# Swaps in a minibinder against an aldehyde-activating protein

The target was an aldehyde-activating protein from Alphaproteobacteria.

Target sequence: MSDHKARCACGAVEIALSGSPVLQCYCHCSDCRDWLGAPVHGATGWPKAQVRWVKGADNVTTYKRTENSHRKSCKSCGGAVLVEHPSIGVVDVLASNIKDMKFSPSMHIYYGERMIDMKDGLPKFRKAPAALGGDGETMPE

Starting minibinder: GSEELIEEFEEILRQFIDDEEIVRKAVEEMKKAGLKNINFVKAVFAAVMIKVSPENQVEFVKSMRKLLKRIKSS

Predicted complex (target, then binder):
């Protein structure tokens, strides 16, 4: 039985996560890389019902990249916390913010937009599997 | 053989996922890649999980783990 916590860099924002994520992946898309200032995003996907704001829910800024992509950061430290996807009921919590859970990704998505090659033997989707809105096409590591 | 395991994959998906288009596309992805690339098989399983209602996810994982064991030993 797993319960986890995710925190922004300064600790002013805290999220409780119950159970296990439904998805763990590397996302190479430019939107994620631009927002995070990072060469790749380590994403964990959680049903919204498994995500609870414990601390600092009123201490976040929201960047609404699209109506289905609400990127939340801590007002105090600027650190990214999570991305809400309202239309599918899934919350993308940054793997690096979940201090007590090892990151165990199963795939890379939007690898065609990558700025770093990652030869880890995991599938590299040019965009994404169909279930995640892509066409299922893969590419070499 | 592989056809029987892919048919079982489809049967599990239809039990847990109402979206016929996603089921059909996931089966097509599995057929195209074949079952020898176990990491690809696992990636497809993980992706379709997002379409399984939370109350059914434990049962879905059990079914997929049994199928994965059979794929690995085939």
């Amino acid at each position: 039985m797993s319960d986890h916590k995710a925190r922004c860099a300064c600790g002013a924002v805290e999220i409780a996560l119950s159970g296990s994520p439904v998805l763990q992946c590397y996302c190479h898309c430019s939107d994620c890389r631009d927002w995070l200032g990072a060469p790749v995003h380590g994403a964990t996907g959680w049903p919204k019902a498994q995500v609870r704001w414990v601390k600092g829910a009123d201490n976040v800024t929201t960047y609404k990249r699209t109506e289905n992509s609400h990127r939340k950061s801590c007002k105090s430290c600027g650190g990214a916390v999570l991305v809400e996807h309202p239309s599918i009921g899934v919350v993308d919590v940054l793997a690096s913010n979940i201090k007590d859970m090892k990151f165990s990704p199963s795939m890379h998505i939007y690898y065609g937009e990558r700025m770093i090659d990652m030869k880890d033997g995991l599938p590299k989707f040019r965009k994404a599997p169909a279930a995640l809105g892509g066409d299922g096409e893969t590419m070499p590591e | 053989g592989s056809e029987e395991l892919i048919e079982e994959f489809e049967e599990i998906l239809r039990q847990f996922i109402d979206d016929e288009e996603i089921v059909r596309k996931a089966v097509e992805e599995m057929k195209k890649a074949g079952l020898k690339n176990i990491n690809f098989v696992k990636a497809v399983f993980a992706a379709v999980m997002i379409k399984v209602s939370p109350e059914n996810q434990v049962e879905f994982v059990k079914s997929m783990r049994k199928l994965l064991k059979r794929i690995k030993s085939s």

All structures and binding changes here were predicted by computation, not observed in experiments.

## Round 1: F40K and P54R

With F40K and P54R, predicted binding suffered. The binder's F40 had packed on target P123, F125 and T138, whereas lysine kept only T138, adding a hydrogen bond to it. Binder R54 hydrogen-bonded to target S18, but these polar gains apparently did not repay the lost nonpolar packing. The starting design remained the current lead.

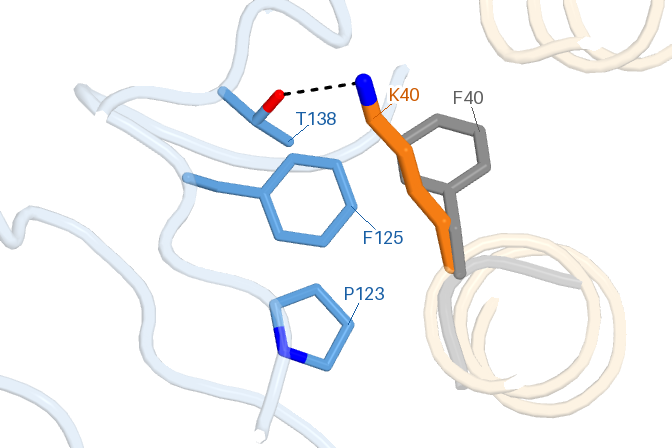
F40K is shown with the old side chain in gray, the new one in orange, and target P123, F125 and T138 in blue. Here and below, any dashes link polar atoms that lie close in one sampled model; the text goes by what most predictions agree on, which may be fewer bonds.

## Round 2: I22L, N39Y and S53K

If I22L, N39Y and S53K were made, the model suggested, binding would be compromised. Binder N39 had hydrogen-bonded to the backbone of target G121; tyrosine lost that bond, a plausible cost, while still resting on P123. Binder L22 added target A130 to its contact with A131, and position 53 made no steady contact. None was kept.

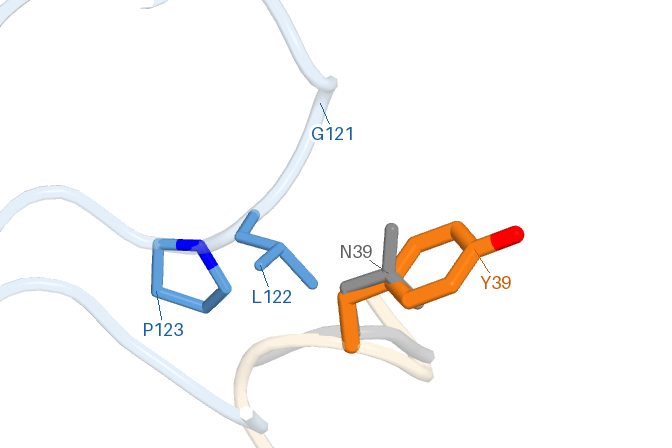
N39Y is shown beside target G121, L122 and P123.

## Round 3: K25I, A47Y and I50R

With K25I, A47Y and I50R in place, the binder fell far below the current lead in predicted binding. No reliable complex emerged, so its contacts were unknown. In helix 3, binder A47 had sat against target P129 and L132, and I50 against V90 and L132. A bulky ring and a charge probably suited that nonpolar surface poorly.

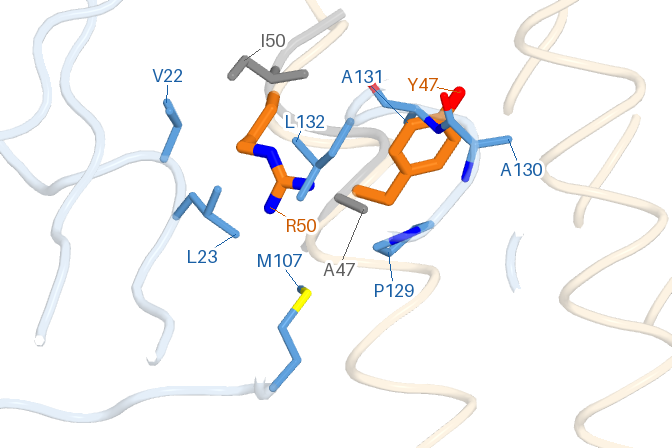
I50R and A47Y are laid onto the earlier pose, near target V22, L23, P129 and L132.

## Round 4: K25D, N39Q and K51V

For K25D, N39Q and K51V, the call was that binding would be sharply down. Binder Q39 kept the amide chemistry of asparagine but, being longer, missed the bond to target G121. Binder D25 still touched target A130, and V51 only grazed A131, which binder I22 no longer packed against. The drop could not be assigned to any one swap.

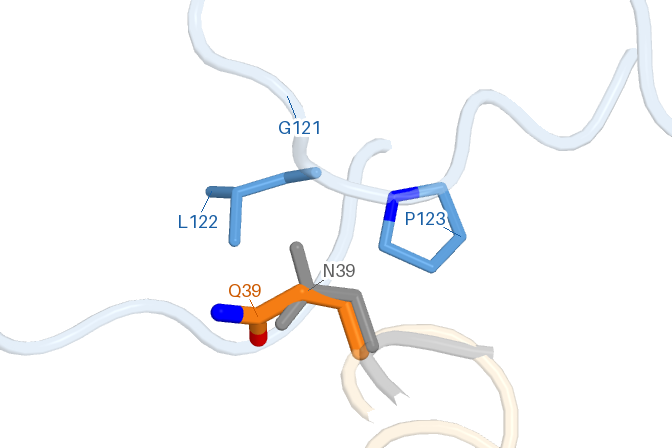
N39Q is shown beside target G121, L122 and P123.

## Round 5: V44L and I50L

As for V44L and I50L, computed binding was essentially unaffected. Binder L50 kept target L132 and traded V90 for V22, while L44 brushed target P129. Binder A47 lost its contact with target L132. The nonpolar packing seemed rearranged without net gain, and neither swap was kept.

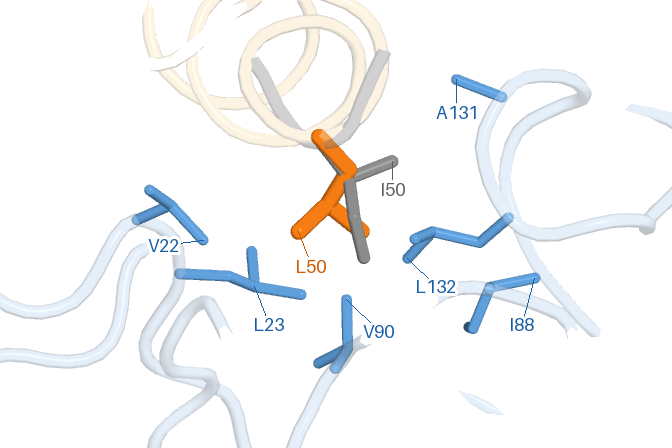
I50L is shown among target V22, L23, V90 and L132.

## Round 6: E20K, N39R and K66R

With E20K, N39R and K66R made, binding was expected to improve. Binder R39 preserved the bond to the target's G121 backbone, added one to the D120 backbone, and packed on G121 and P123. Arginine's long arm and hydrogen-bond donors suit the exposed carbonyls of a loop. Binder positions 20 and 66 made no steady contact, so R39 was the likeliest contributor, though it was not tested alone. All three swaps were carried into the new current lead.

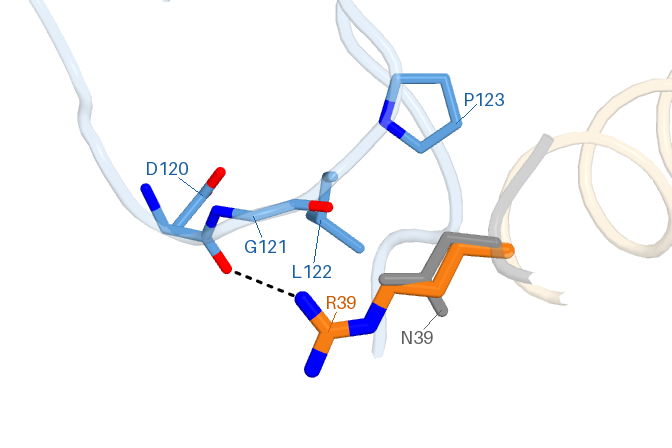
N39R is shown beside target D120, G121, L122 and P123.

## Round 7: A46L, M49Y and P54M

Carrying A46L, M49Y and P54M, the binder was predicted to underperform the current lead badly. The model could not place it with confidence. Binder A46 had lain close to target V22, L23, S106 and M107, and M49 had packed on target V22. Larger or stiffer side chains may have crowded this area.

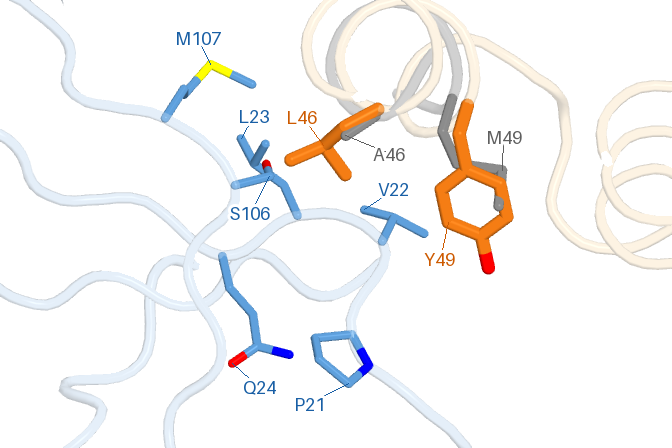
M49Y and A46L are laid onto the earlier pose, near target V22, L23, S106 and M107.

## Round 8: S2A and V48L

The forecast for S2A and V48L was flat binding. Binder position 2 had no steady contact, while L48 packed on target A131, which valine had only skimmed. Binder E29 also gained packing on target A130. These additions brought no clear benefit and were not retained.

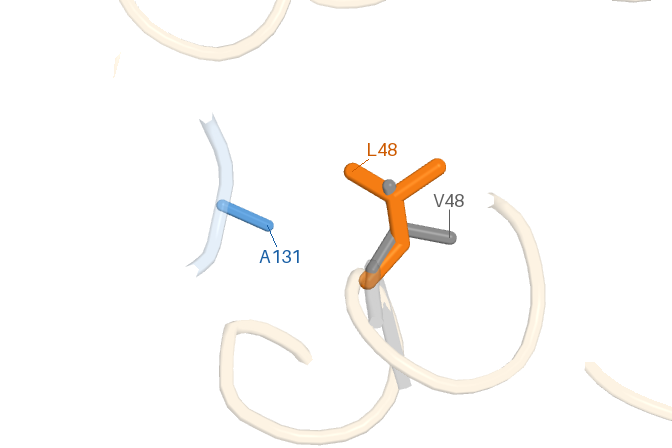
V48L is shown beside target A131.

## Round 9: K32A, A47L and Q57E

With K32A, A47L and Q57E, modelled binding suffered heavily. No dependable pose was found. Alanine could not preserve the salt bridge from binder K32 to target E137, and leucine added bulk facing target P129 and L132. Either could have mattered, as could the new charge at binder position 57, near target V22, P47 and Q50.

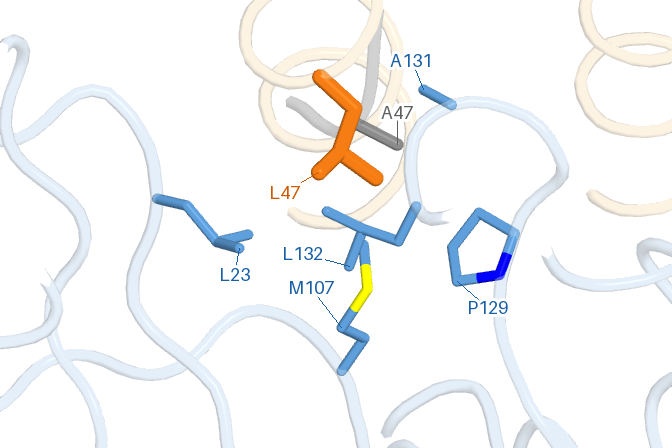
A47L is shown near target L23, M107, P129 and L132.

## Round 10: A43N and M49I

Were A43N and M49I made, binding would be severely compromised, according to the model. The binder's placement became uncertain. Its A43 had fitted against target M107 and P123, where a larger, polar amide might lack both room and partners. Branched isoleucine might also have reached target V22 less easily than the binder's flexible M49.

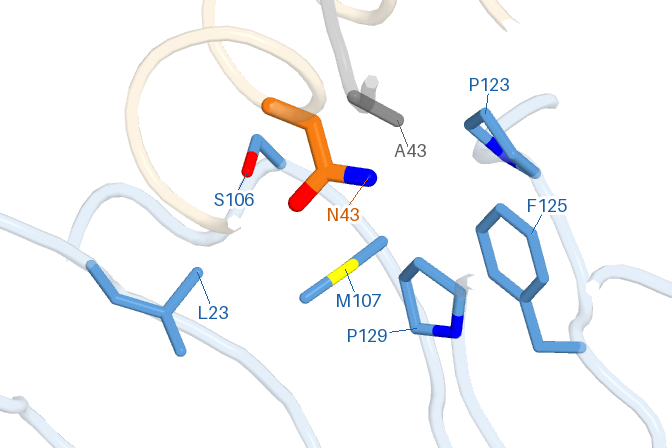
A43N is shown near target M107, P123 and F125.

## Round 11: A46T and A47T

With A46T and A47T in place, predicted binding trailed far behind the current lead. Yet binder T46 hydrogen-bonded to target S106, and T47 added target M107 to P129 and L132. The contacts did not explain the loss. Threonine favors helices less than alanine does, so adjacent threonines may have strained helix 3.

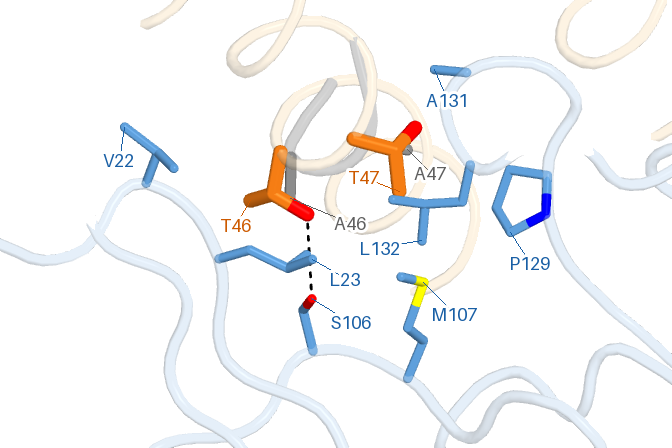
A47T and A46T are shown near target S106, M107, P129 and L132.

## Round 12: I22L, F40H and A47R

The prediction for I22L, F40H and A47R was binding far down. There was no trustworthy complex to inspect. Binder H40 offered a more polar ring to target P123 and F125, and R47 brought a long, charged side chain toward P129 and L132. Both looked less compatible than the conservative swap at binder position 22.

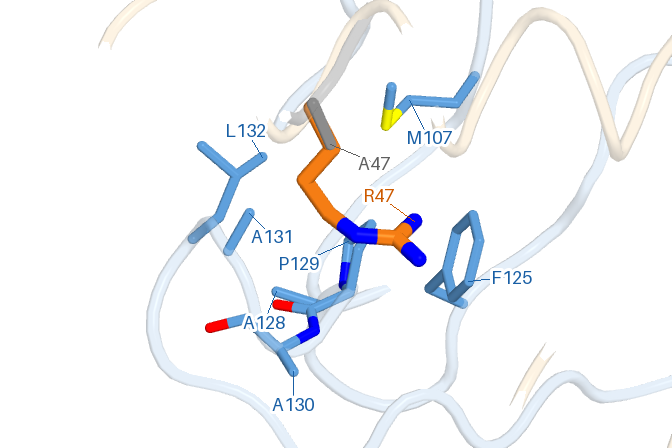
A47R is laid onto the earlier pose, near target M107, P129 and L132.

## Round 13: R39P and A47E

In the case of R39P and A47E, computed binding suffered greatly. No pose was convincing. Proline at binder position 39 could not donate arginine's hydrogen bonds to target D120 and G121. Glutamate at binder position 47, like arginine before it, probably put both bulk and charge into a tight nonpolar site.

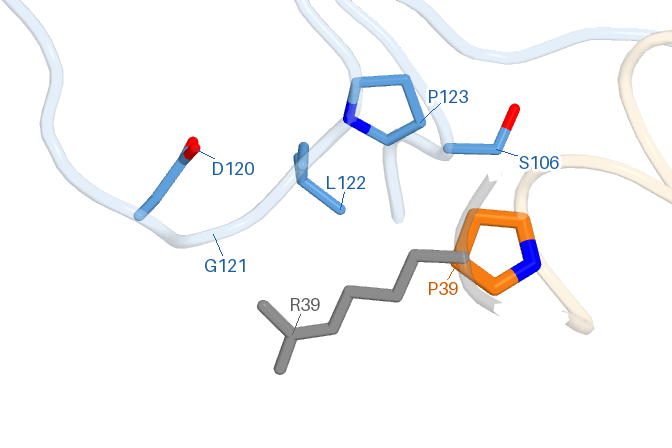
R39P is shown near target D120, G121 and P123.

## Round 14: K25R and F40M

If K25R and F40M were introduced, the model indicated, binding would improve. In helix 2, binder R25 still packed on target A130 and added a hydrogen bond to the G134 backbone. Binder M40 retained target P123, F125 and T138, suggesting that this patch needed a nonpolar partner but not necessarily a ring. Binder I50 also gained target A131. Their separate effects were unknown, and both swaps joined the current lead.

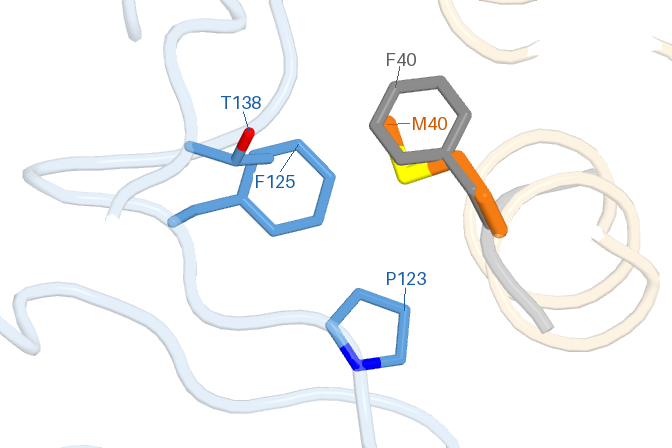
F40M is shown against target P123, F125 and T138.

## Round 15: K42T and I50L

With K42T and I50L, the binder underperformed the current lead in predicted binding. Binder L50 kept target V90 and L132, gained V22 and L23, and lost A131. Binder position 42 had no steady contact either way. Since I50L had been part of a neutral pair in round 5, the cost might have come from threonine in the helix or from the changed background.

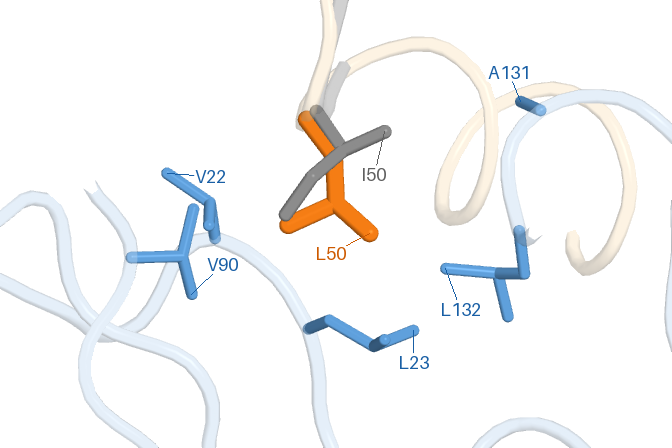
I50L is shown among target V22, L23, V90, A131 and L132.

## Round 16: R25K, A47L and K51R

For R25K, A47L and K51R, the model called binding steeply down. It settled on no credible pose. Binder position 25 reverted to lysine, which had not bonded to target G134, and position 51, beside target A131, stayed positive. Lysine at 25 had been tolerated earlier, making the bulk of binder L47 the stronger suspect.

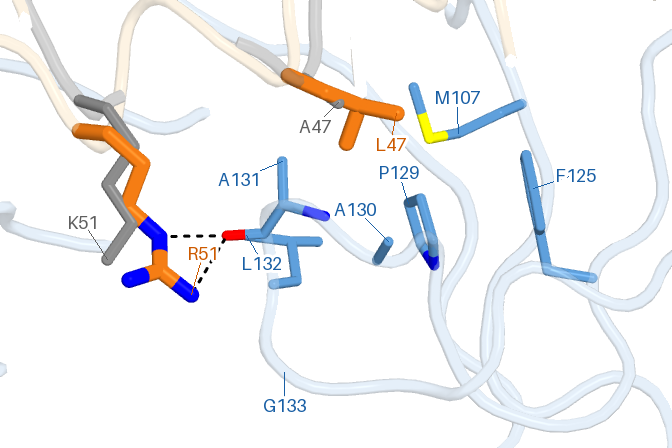
A47L and K51R are shown near target P129, A130, A131 and L132.

## Round 17: I22F, R39N and A47L

With I22F, R39N and A47L, predicted binding suffered badly. Binder L47 reached target L23 and M107 as well as P129 and L132, but binder R25 lost its bond to target G134, E29 lost G136, and I50 lost V90. Binder F22 touched only target A131, to whose backbone E29 now bonded, and N39 kept its bond to target G121. The pattern suggested that added bulk had shifted the binder against the target's loop.

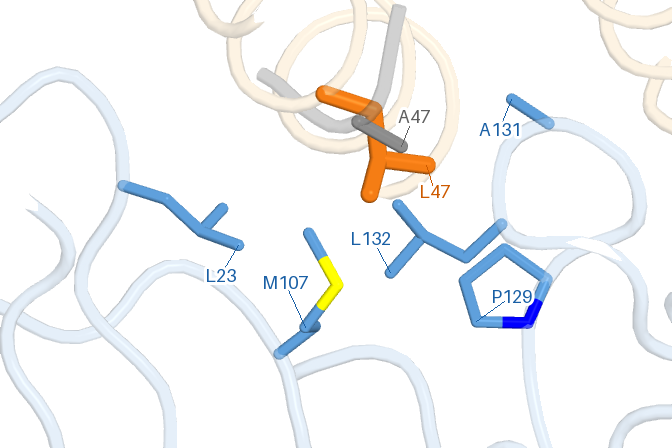
A47L is shown among target L23, M107, P129 and L132.

## Round 18: I22T, K32S and A43G

Had I22T, K32S and A43G been made, binding was expected to be greatly weakened. The complex could not be modelled reliably. Each swap shrank a contacting binder side chain: I22 on target A130 and A131, K32 on E137, and A43 on M107 and P123. Lost packing, a lost salt bridge and glycine's flexibility could all have contributed.

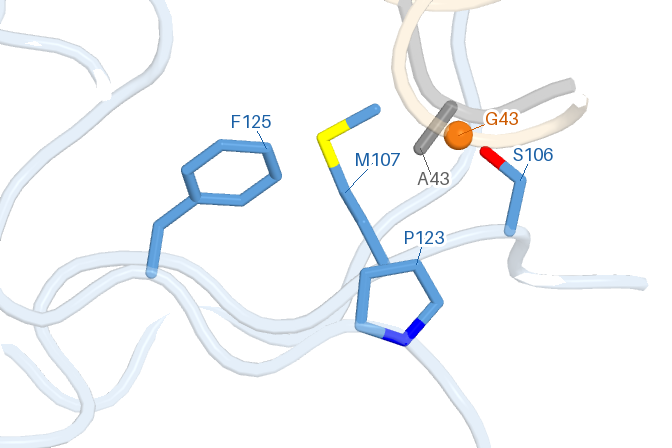
A43G is shown near target M107, P123 and F125.

## Round 19: I22P, R39W and M49F

With I22P, R39W and M49F in place, the binder was predicted to fall far short of the current lead. Its position on the target was unresolved. Proline probably disrupted the binder's helix 2, and tryptophan was unlikely to match arginine's fit to target G121. Binder F49 also offered a rigid ring to target V22. None was kept.

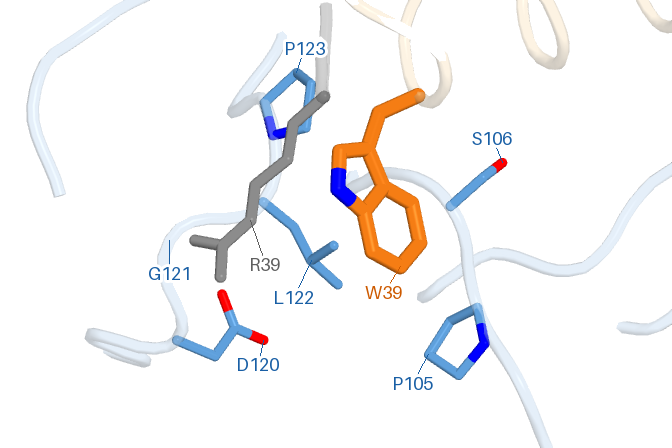
R39W is shown near target D120, G121 and P123.

## The final design

The best design came from round 14 and carried E20K, K25R, N39R, F40M and K66R. Its interface was modelled with confidence, and its predicted binding exceeded that of the starting design.

Final sequence: GSEELIEEFEEILRQFIDDKEIVRRAVEEMKKAGLKNIRMVKAVFAAVMIKVSPENQVEFVKSMRRLLKRIKSS

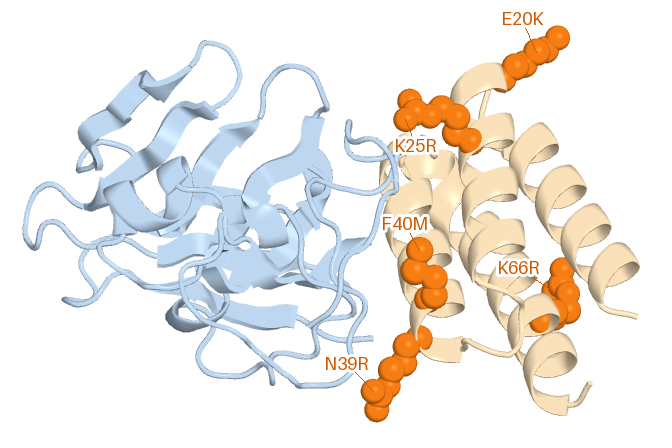
The final complex is shown with the target in pale blue, the binder in pale orange, and side chains that differ from the start as orange spheres.

## What the predictions favored

The predictions favored a close-fitting, nonpolar face on the binder's helix 3. Alanines at 43 and 47 lay against target M107, P123, P129 and L132, and every variant replacing either, or binder A46, fared much worse, although always alongside other swaps. Around them, the preferred binder residues were M40 on target P123, F125 and T138, M49 on target V22, and I50 on target V90, A131 and L132.

Along the target's loops, the favored design used long side chains with polar tips. Binder R39 bonded to the backbone of target G121, R25 to that of G134, and E29 to that of A130, while binder K32 paired with target E137. Binder I22 and K51 added packing on target A131.

The predictions argued against bulk or charge at binder position 47, polar residues at 40, rings at 49, and anything at 39 that gave up the backbone hydrogen bond. Proline, glycine and threonine in the contacting helices also appeared only in poorer variants. Extra contacts alone did not ensure better predicted binding; the gains came when new backbone hydrogen bonds were added and the existing packing was preserved.